Side-chain changes in a minibinder against a flavodoxin-like protein

The target is a flavodoxin-like domain-containing protein from Methanomassiliicoccales.

Target sequence: MKVLVAFGTKYGSTVKVADAIATEMRDAGHEVDVVDLRERIPVEMDRYDLVVVGSPVFIGKWTKPSQEFLRRNAQALAERRVAMFVCCSDILFEEKVEAARRMYLDDVATSYGLAPMAMGMFGGEVDFNKYGMFTRFLLSKVGAREALEERGMEVSRPYDFHDWGHIRNWARELA

Starting binder sequence: GYYVFSPEKKAKFNRLIDSLPELDDQYDELEAKTGLSEEELLSIIMDRFMERIKEESPDPEELFEDLKKYILQQYTRPFN

A model of the two together, with the target as the first chain:
Amino acid sequence: MKVLVAFGTKYGSTVKVADAIATEMRDAGHEVDVVDLRERIPVEMDRYDLVVVGSPVFIGKWTKPSQEFLRRNAQALAERRVAMFVCCSDILFEEKVEAARRMYLDDVATSYGLAPMAMGMFGGEVDFNKYGMFTRFLLSKVGAREALEERGMEVSRPYDFHDWGHIRNWARELA
Amino acid sequence: GYYVFSPEKKAKFNRLIDSLPELDDQYDELEAKTGLSEEELLSIIMDRFMERIKEESPDPEELFEDLKKYILQQYTRPFN
Repeated sequence: MKVLVAFGTKYGSTVKVADAIATEMRDAGHEVDVVDLRERIPVEMDRYDLVVVGSPVFIGKWTKPSQEFLRRNAQALAERRVAMFVCCSDILFEEKVEAARRMYLDDVATSYGLAPMAMGMFGGEVDFNKYGMFTRFLLSKVGAREALEERGMEVSRPYDFHDWGHIRNWARELA
Repeated sequence: GYYVFSPEKKAKFNRLIDSLPELDDQYDELEAKTGLSEEELLSIIMDRFMERIKEESPDPEELFEDLKKYILQQYTRPFN
């Protein structure tokens, strides 16, 4: 297959997930292009048999570039096979998983008229040092840092909660 | 459960959240140009953020309290 892996990213950790998916699919014998949606490069959708599109969820939303990609290409995506994924901290809270899947994947797919063949919900990396000074101040002021610390995250260091086995298995199943 | 907000209010929250990278850039610019303390810089940028909140609502204190709830619930268990 000719595969596109298109991803949004806010602070860079979703790049690692997109690269892992691409590697697994290339290892299965597929031709894979990887596109960072921040670059806003036009994509020739007719070249691809499968489009894998994903984004981190930052404060309840897909990134703006990833939303723009879905909006602009909704008709072309509906004409081919689509897999969708998100990277979010909601997976750390078992009670949030089902609602997050509905909000970040099911509802998003429906809003763009898509019927994805697969949906993935993955972890990521939280790194407060990558946020700007005001964003860090605001997150602390609202209590978000304290809430993450209760989960064992150290705010002075990156907190990595990827399940690479899950991500790679999900990608293999697409092949 | 979580607090539920109207689509209109969520749109305001999202616009305010989307302004954070610009405010971070303004912090960095002021830090490079001035000898102000971190506390003074944060106070200035907070005032600019509150002006944006004021543009979204005639009751900016209420909108800010709701924004804090909206942000925080992304990171916490649902309340009973």

All structures and outcomes described here are computed, and none has been tested by experiment.

The starting design serves as the template for the first variant, D24→K/F64→Y. In the binder's first helix, D24 hydrogen-bonds to the backbone of target F134 and T135, while F64, in the third helix, rests against target L138 and K141. Assuming the binder acquires both changes, the complex is predicted to be far less stable. No reliable binding arrangement emerges. Lysine probably cannot replace aspartate as an acceptor for backbone amides, although the tyrosine may share the blame.

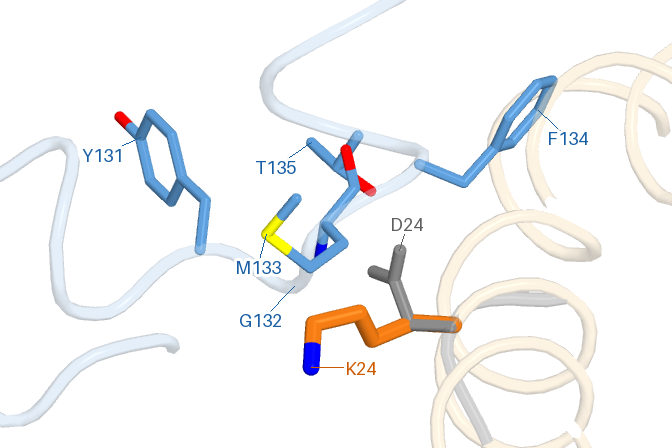
D24→K overlaid on the template's pose near target residues Y131 to T135, with the old side chain gray, the new one orange and the target blue. These views use one predicted model apiece and draw its polar contacts as dashes; the discussion ignores those that don't recur across predictions.

Y2→K/Q74→N alters two binder residues that meet target K96: Y2, in the opening loop, through packing, and Q74, in the third helix, through its backbone. Q74 also touches target I59. In this variant, the binder's predicted hold on the target is weaker. Neither new residue keeps a steady contact, and the binder shifts. Asparagine may be too short, or lysine repelled by K96.

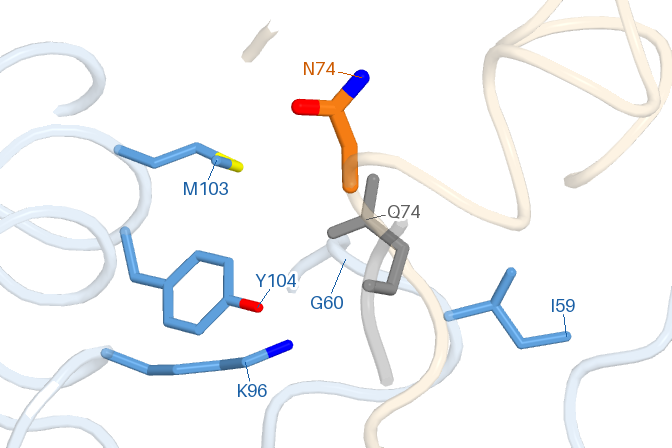
Q74→N with target I59, G60, K96, M103 and Y104.

L20→F/I71→F enlarges two hydrophobic binder residues. L20, in the first helix, lies against target F134 and L138, and I71, in the third, against target I59 and V142. With these changes, the modelled complex seems more loosely bound. Both rings keep those partners and F71 adds target L139, but contacts are lost at binder D18, L42 and F64. The extra bulk may disturb the surrounding fit.

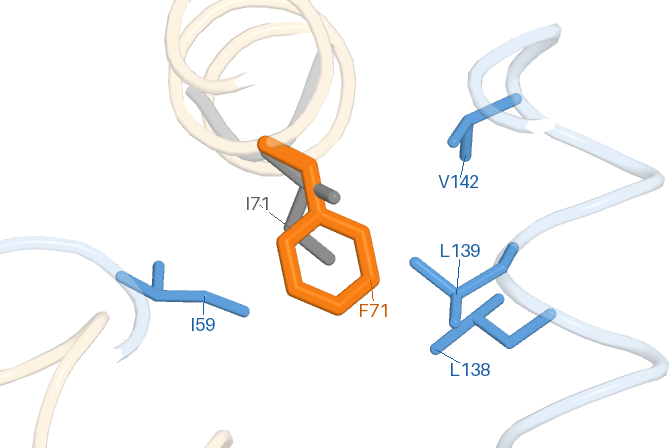
I71→F with target I59, L138, L139 and V142.

L20→K places a charge where the binder's leucine meets target F134 and L138. Under this variant, interaction with the target is expected to be strongly disfavoured. The binder finds no dependable placement, most likely because burying a charged amine against these nonpolar residues is costly.

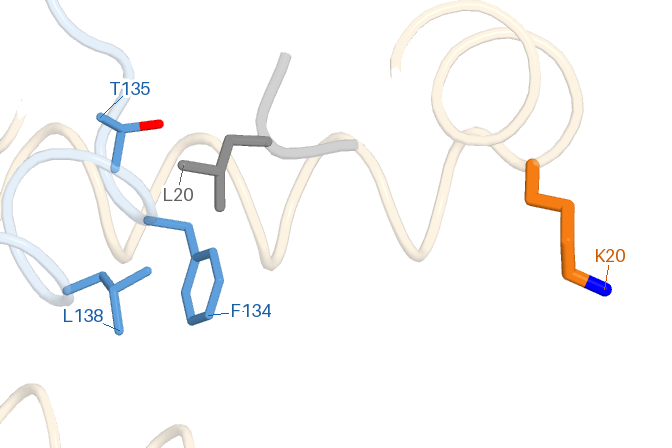
L20→K overlaid on the template's pose, with target F134, T135 and L138.

P21→E replaces a proline in the binder's first helix that only grazes target K10. With it applied, predicted binding is enhanced. E21 forms a salt bridge with K10, which plausibly explains the gain, and removing proline may also steady the helix. This variant becomes the template.

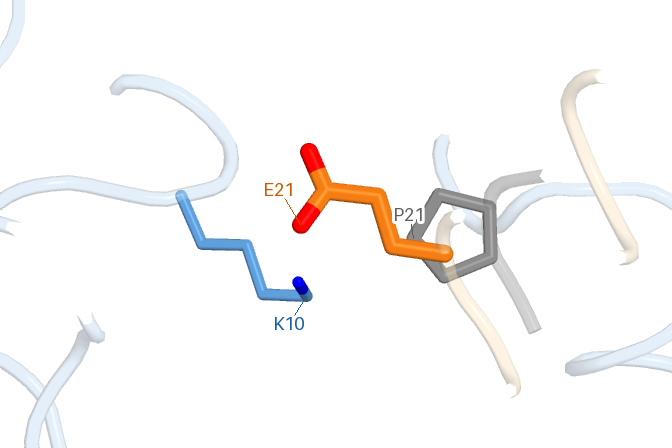
P21→E with target K10.

F49→Q removes a ring in the binder's second helix that sits against target F134 and L138. Assuming the binder acquires it, the complex is expected to be less stable. Q49 makes no lasting contact, and binder M46, F64 and Y75 lose hydrophobic contacts, although Y2 gains others. The ring appears to support a nonpolar cluster that glutamine cannot sustain.

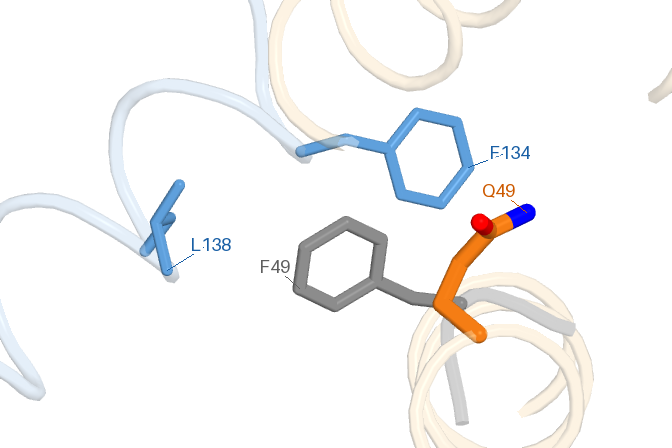
F49→Q with target F134 and L138.

L72→Q/Y75→D affects the binder's third helix, where L72 touches target G143 and Y75 covers target L139, A144 and L148. In this variant, the computed hold on the target is much weaker. Both new residues make only glancing contact, the binder moves, and hydrogen bonds to target K96 and Y104 disappear. A carboxylate facing a nonpolar patch is a likely cause, though the glutamine may contribute.

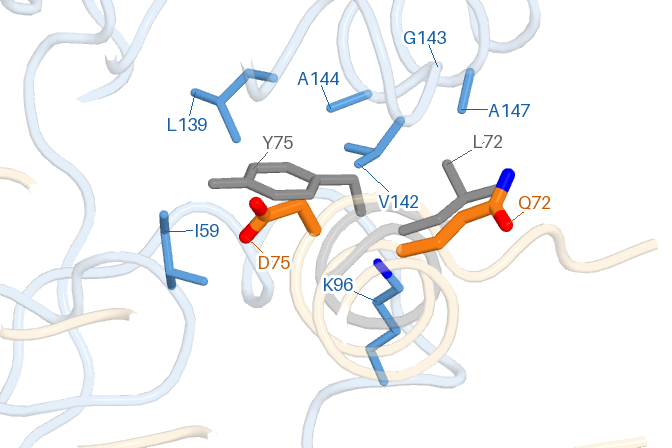
L72→Q/Y75→D with target I59, K96, L139, V142, G143, A144 and A147.

L72→I exchanges the binder leucine beside target G143 for its isomer. With this change, the modelled complex seems about as tightly bound. I72 touches target G143 and A144, and binder M46 and F64 gain packing, while the backbone hydrogen bonds to target K96 are lost. Gains and losses may cancel, and the template keeps leucine.

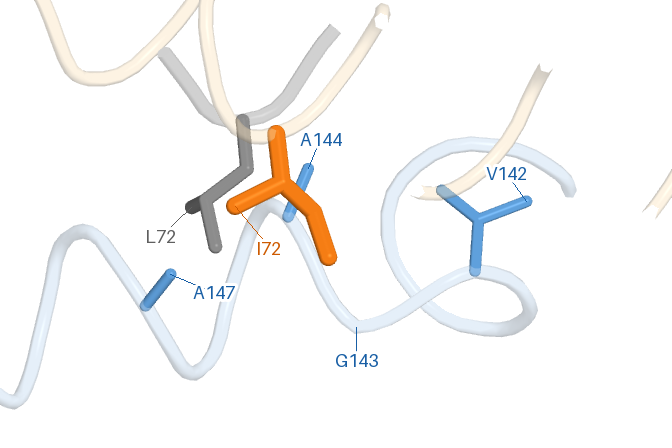
L72→I with target V142, G143, A144 and A147.

D18→N/Y27→F modifies the binder's first helix, where D18 forms a salt bridge with target K61 and touches K64, and Y27 leans on target M133. Under this variant, interaction is predicted to be disfavoured. F27 still meets M133, whereas N18 merely brushes K61. The lost charge pair is the more apparent explanation, but neither change is tried alone.

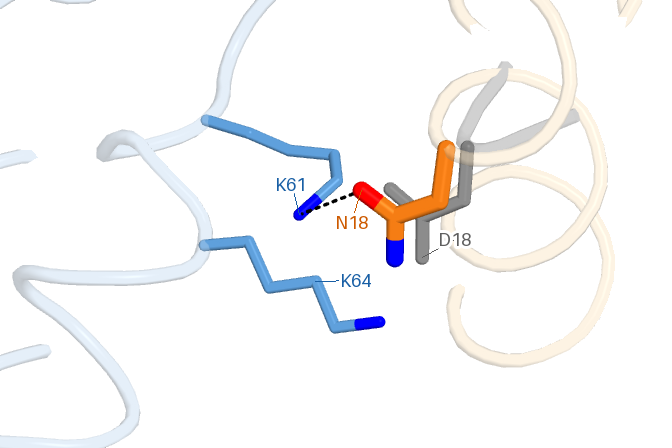
D18→N with target K61 and K64.

E31→K/Y75→A reverses a charge in the binder's first helix that has no steady target partner, and trims the tyrosine covering target L139, A144 and L148. With both applied, computed binding is enhanced. K31 also lacks a partner and A75 scarcely reaches the target, but binder L72, R77 and F79 now pack against target A144, M103 and F93, respectively. The backbone hydrogen bonds to target K96 are lost. Alanine may let the binder's end settle differently, although the contacts do not clearly explain the gain or assign it to either change. Both enter the template.

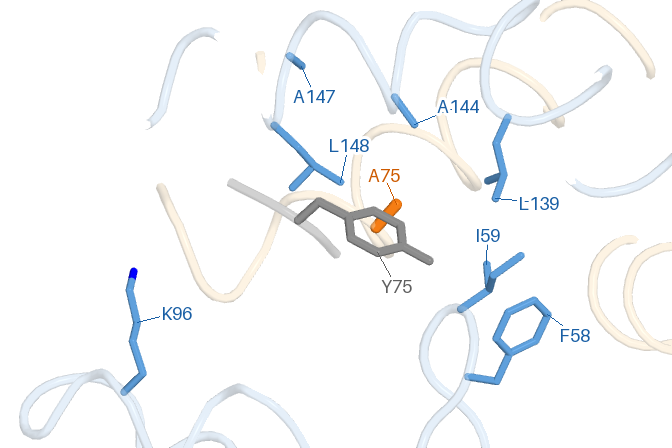
Y75→A with target F58, I59, K96, L139, A144, A147 and L148.

D24→E/R77→K preserves both charges. Binder D24 hydrogen-bonds to target F134 and T135, and R77, in the third helix, lies against target M103. Assuming the binder acquires this pair, the complex is predicted to be much less stable. E24 retains the hydrogen bonds and adds one to the backbone of target M133, but K77 makes only marginal contact and the E21 salt bridge to target K10 breaks. The longer acid may displace the first helix, or lysine may substitute poorly for arginine's broad guanidinium group.

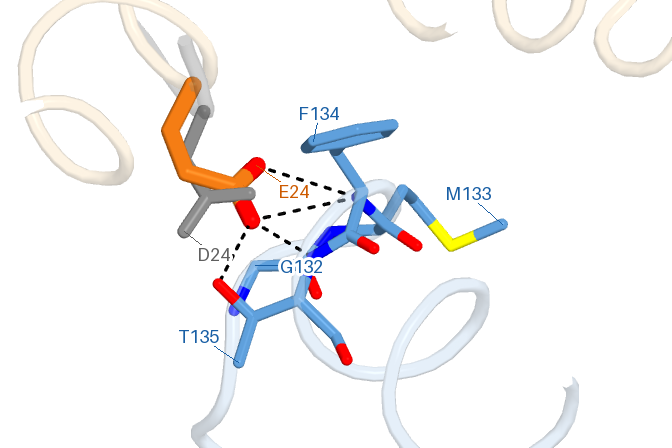
D24→E with target G132, M133, F134 and T135.

I71→T/Q74→S shortens two binder residues that touch target I59, with Q74 also meeting target G60. In this variant, the modelled hold on the target is weaker. T71 still reaches target I59 and adds V142, but S74 hardly touches its neighbours. Smaller polar side chains probably cover I59 less well, though their separate effects are unknown.

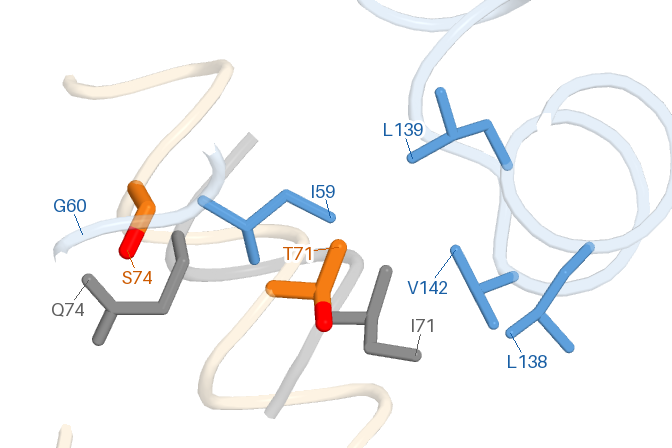
I71→T/Q74→S with target I59, G60, L138, L139 and V142.

Q74→E/A75→Y acidifies the binder residue beside target I59 and G60, and restores tyrosine where alanine skims target A144 and L148. With these changes, the predicted complex seems more tightly bound. E74 keeps contact with I59, while Y75 covers target Y131, L139, A144 and L148 and hydrogen-bonds to Y131. Binder F79 also gains a backbone hydrogen bond to target R151. The ring plausibly fills the patch well in this setting, but since its earlier removal also accompanied a gain, it cannot take sole credit. Both changes are carried forward.

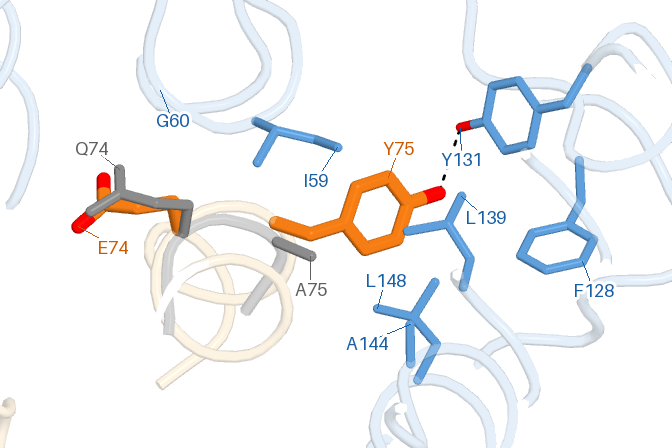
Q74→E/A75→Y with target I59, G60, F128, Y131, L139, A144 and L148.

L72→R/R77→E replaces binder L72, now against target V142 and A144, and R77, which forms a salt bridge with target D90, touches M103 and hydrogen-bonds to Y104. Under this variant, interaction is expected to be strongly disfavoured. R72 hydrogen-bonds to the backbone of target V142 and G143, and E77 pairs with target K96. These bonds apparently fail to compensate for R77's former contacts and the lost E21 salt bridge, and either change could be responsible.

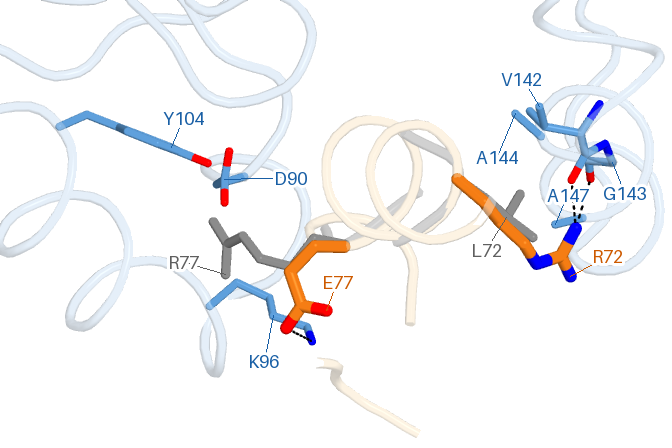
L72→R/R77→E with target D90, K96, Y104, V142, G143, A144 and A147.

I71→G removes the binder side chain lying against target I59 and L138. With it applied, predicted binding is greatly reduced. G71 has no steady contact, and the binder's first helix loses contacts with target K10, K61 and K64. Glycine probably leaves a hydrophobic cavity and may also loosen the third helix.

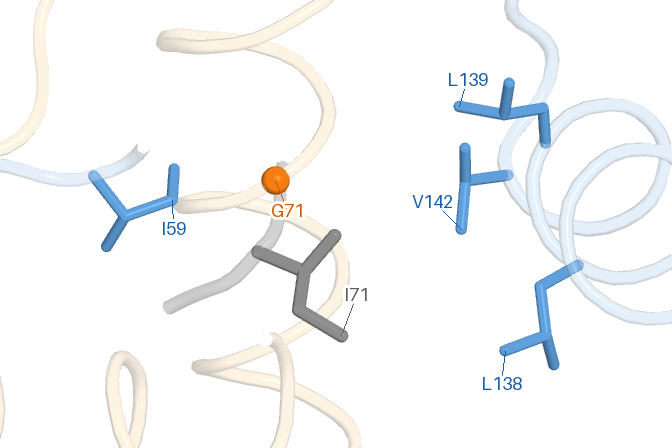
I71→G with target I59, L138, L139 and V142.

The best design overall carries P21→E/E31→K/Q74→E, with tyrosine restored at position 75. Its interface is modelled with confidence, and it is predicted to bind far better than the starting design.

Final binder sequence: GYYVFSPEKKAKFNRLIDSLEELDDQYDELKAKTGLSEEELLSIIMDRFMERIKEESPDPEELFEDLKKYILQEYTRPFN

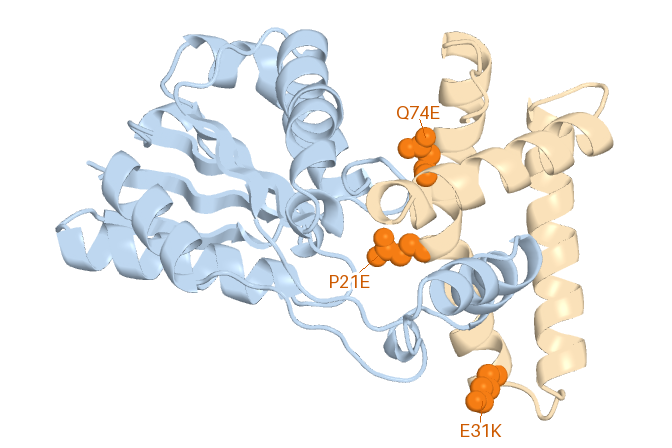
The final complex, with the target pale blue, the binder pale orange and the side chains that differ from the start as orange spheres.

The predictions favour a binder that covers target I59, F134 and L138 with well-fitted hydrophobic side chains: leucine at 20, phenylalanine at 49 and isoleucine at 71. Around this core, they favour glutamate at 21 for target K10 and, on the evidence of paired changes, aspartate at 18 for target K61, aspartate at 24 for the backbone of target M133 to T135, and arginine at 77 for target D90 and Y104. Binder position 72 accepts leucine or isoleucine, and 74 seems to suit the length of glutamine or glutamate. Position 75 accommodates alanine or tyrosine, with tyrosine alongside E74 in the best design. The predictions argue against charged or polar groups on the nonpolar patches, against emptying position 71 or enlarging 20 and 71 together, and against assuming that a conserved charge or an extra hydrogen bond makes a change safe.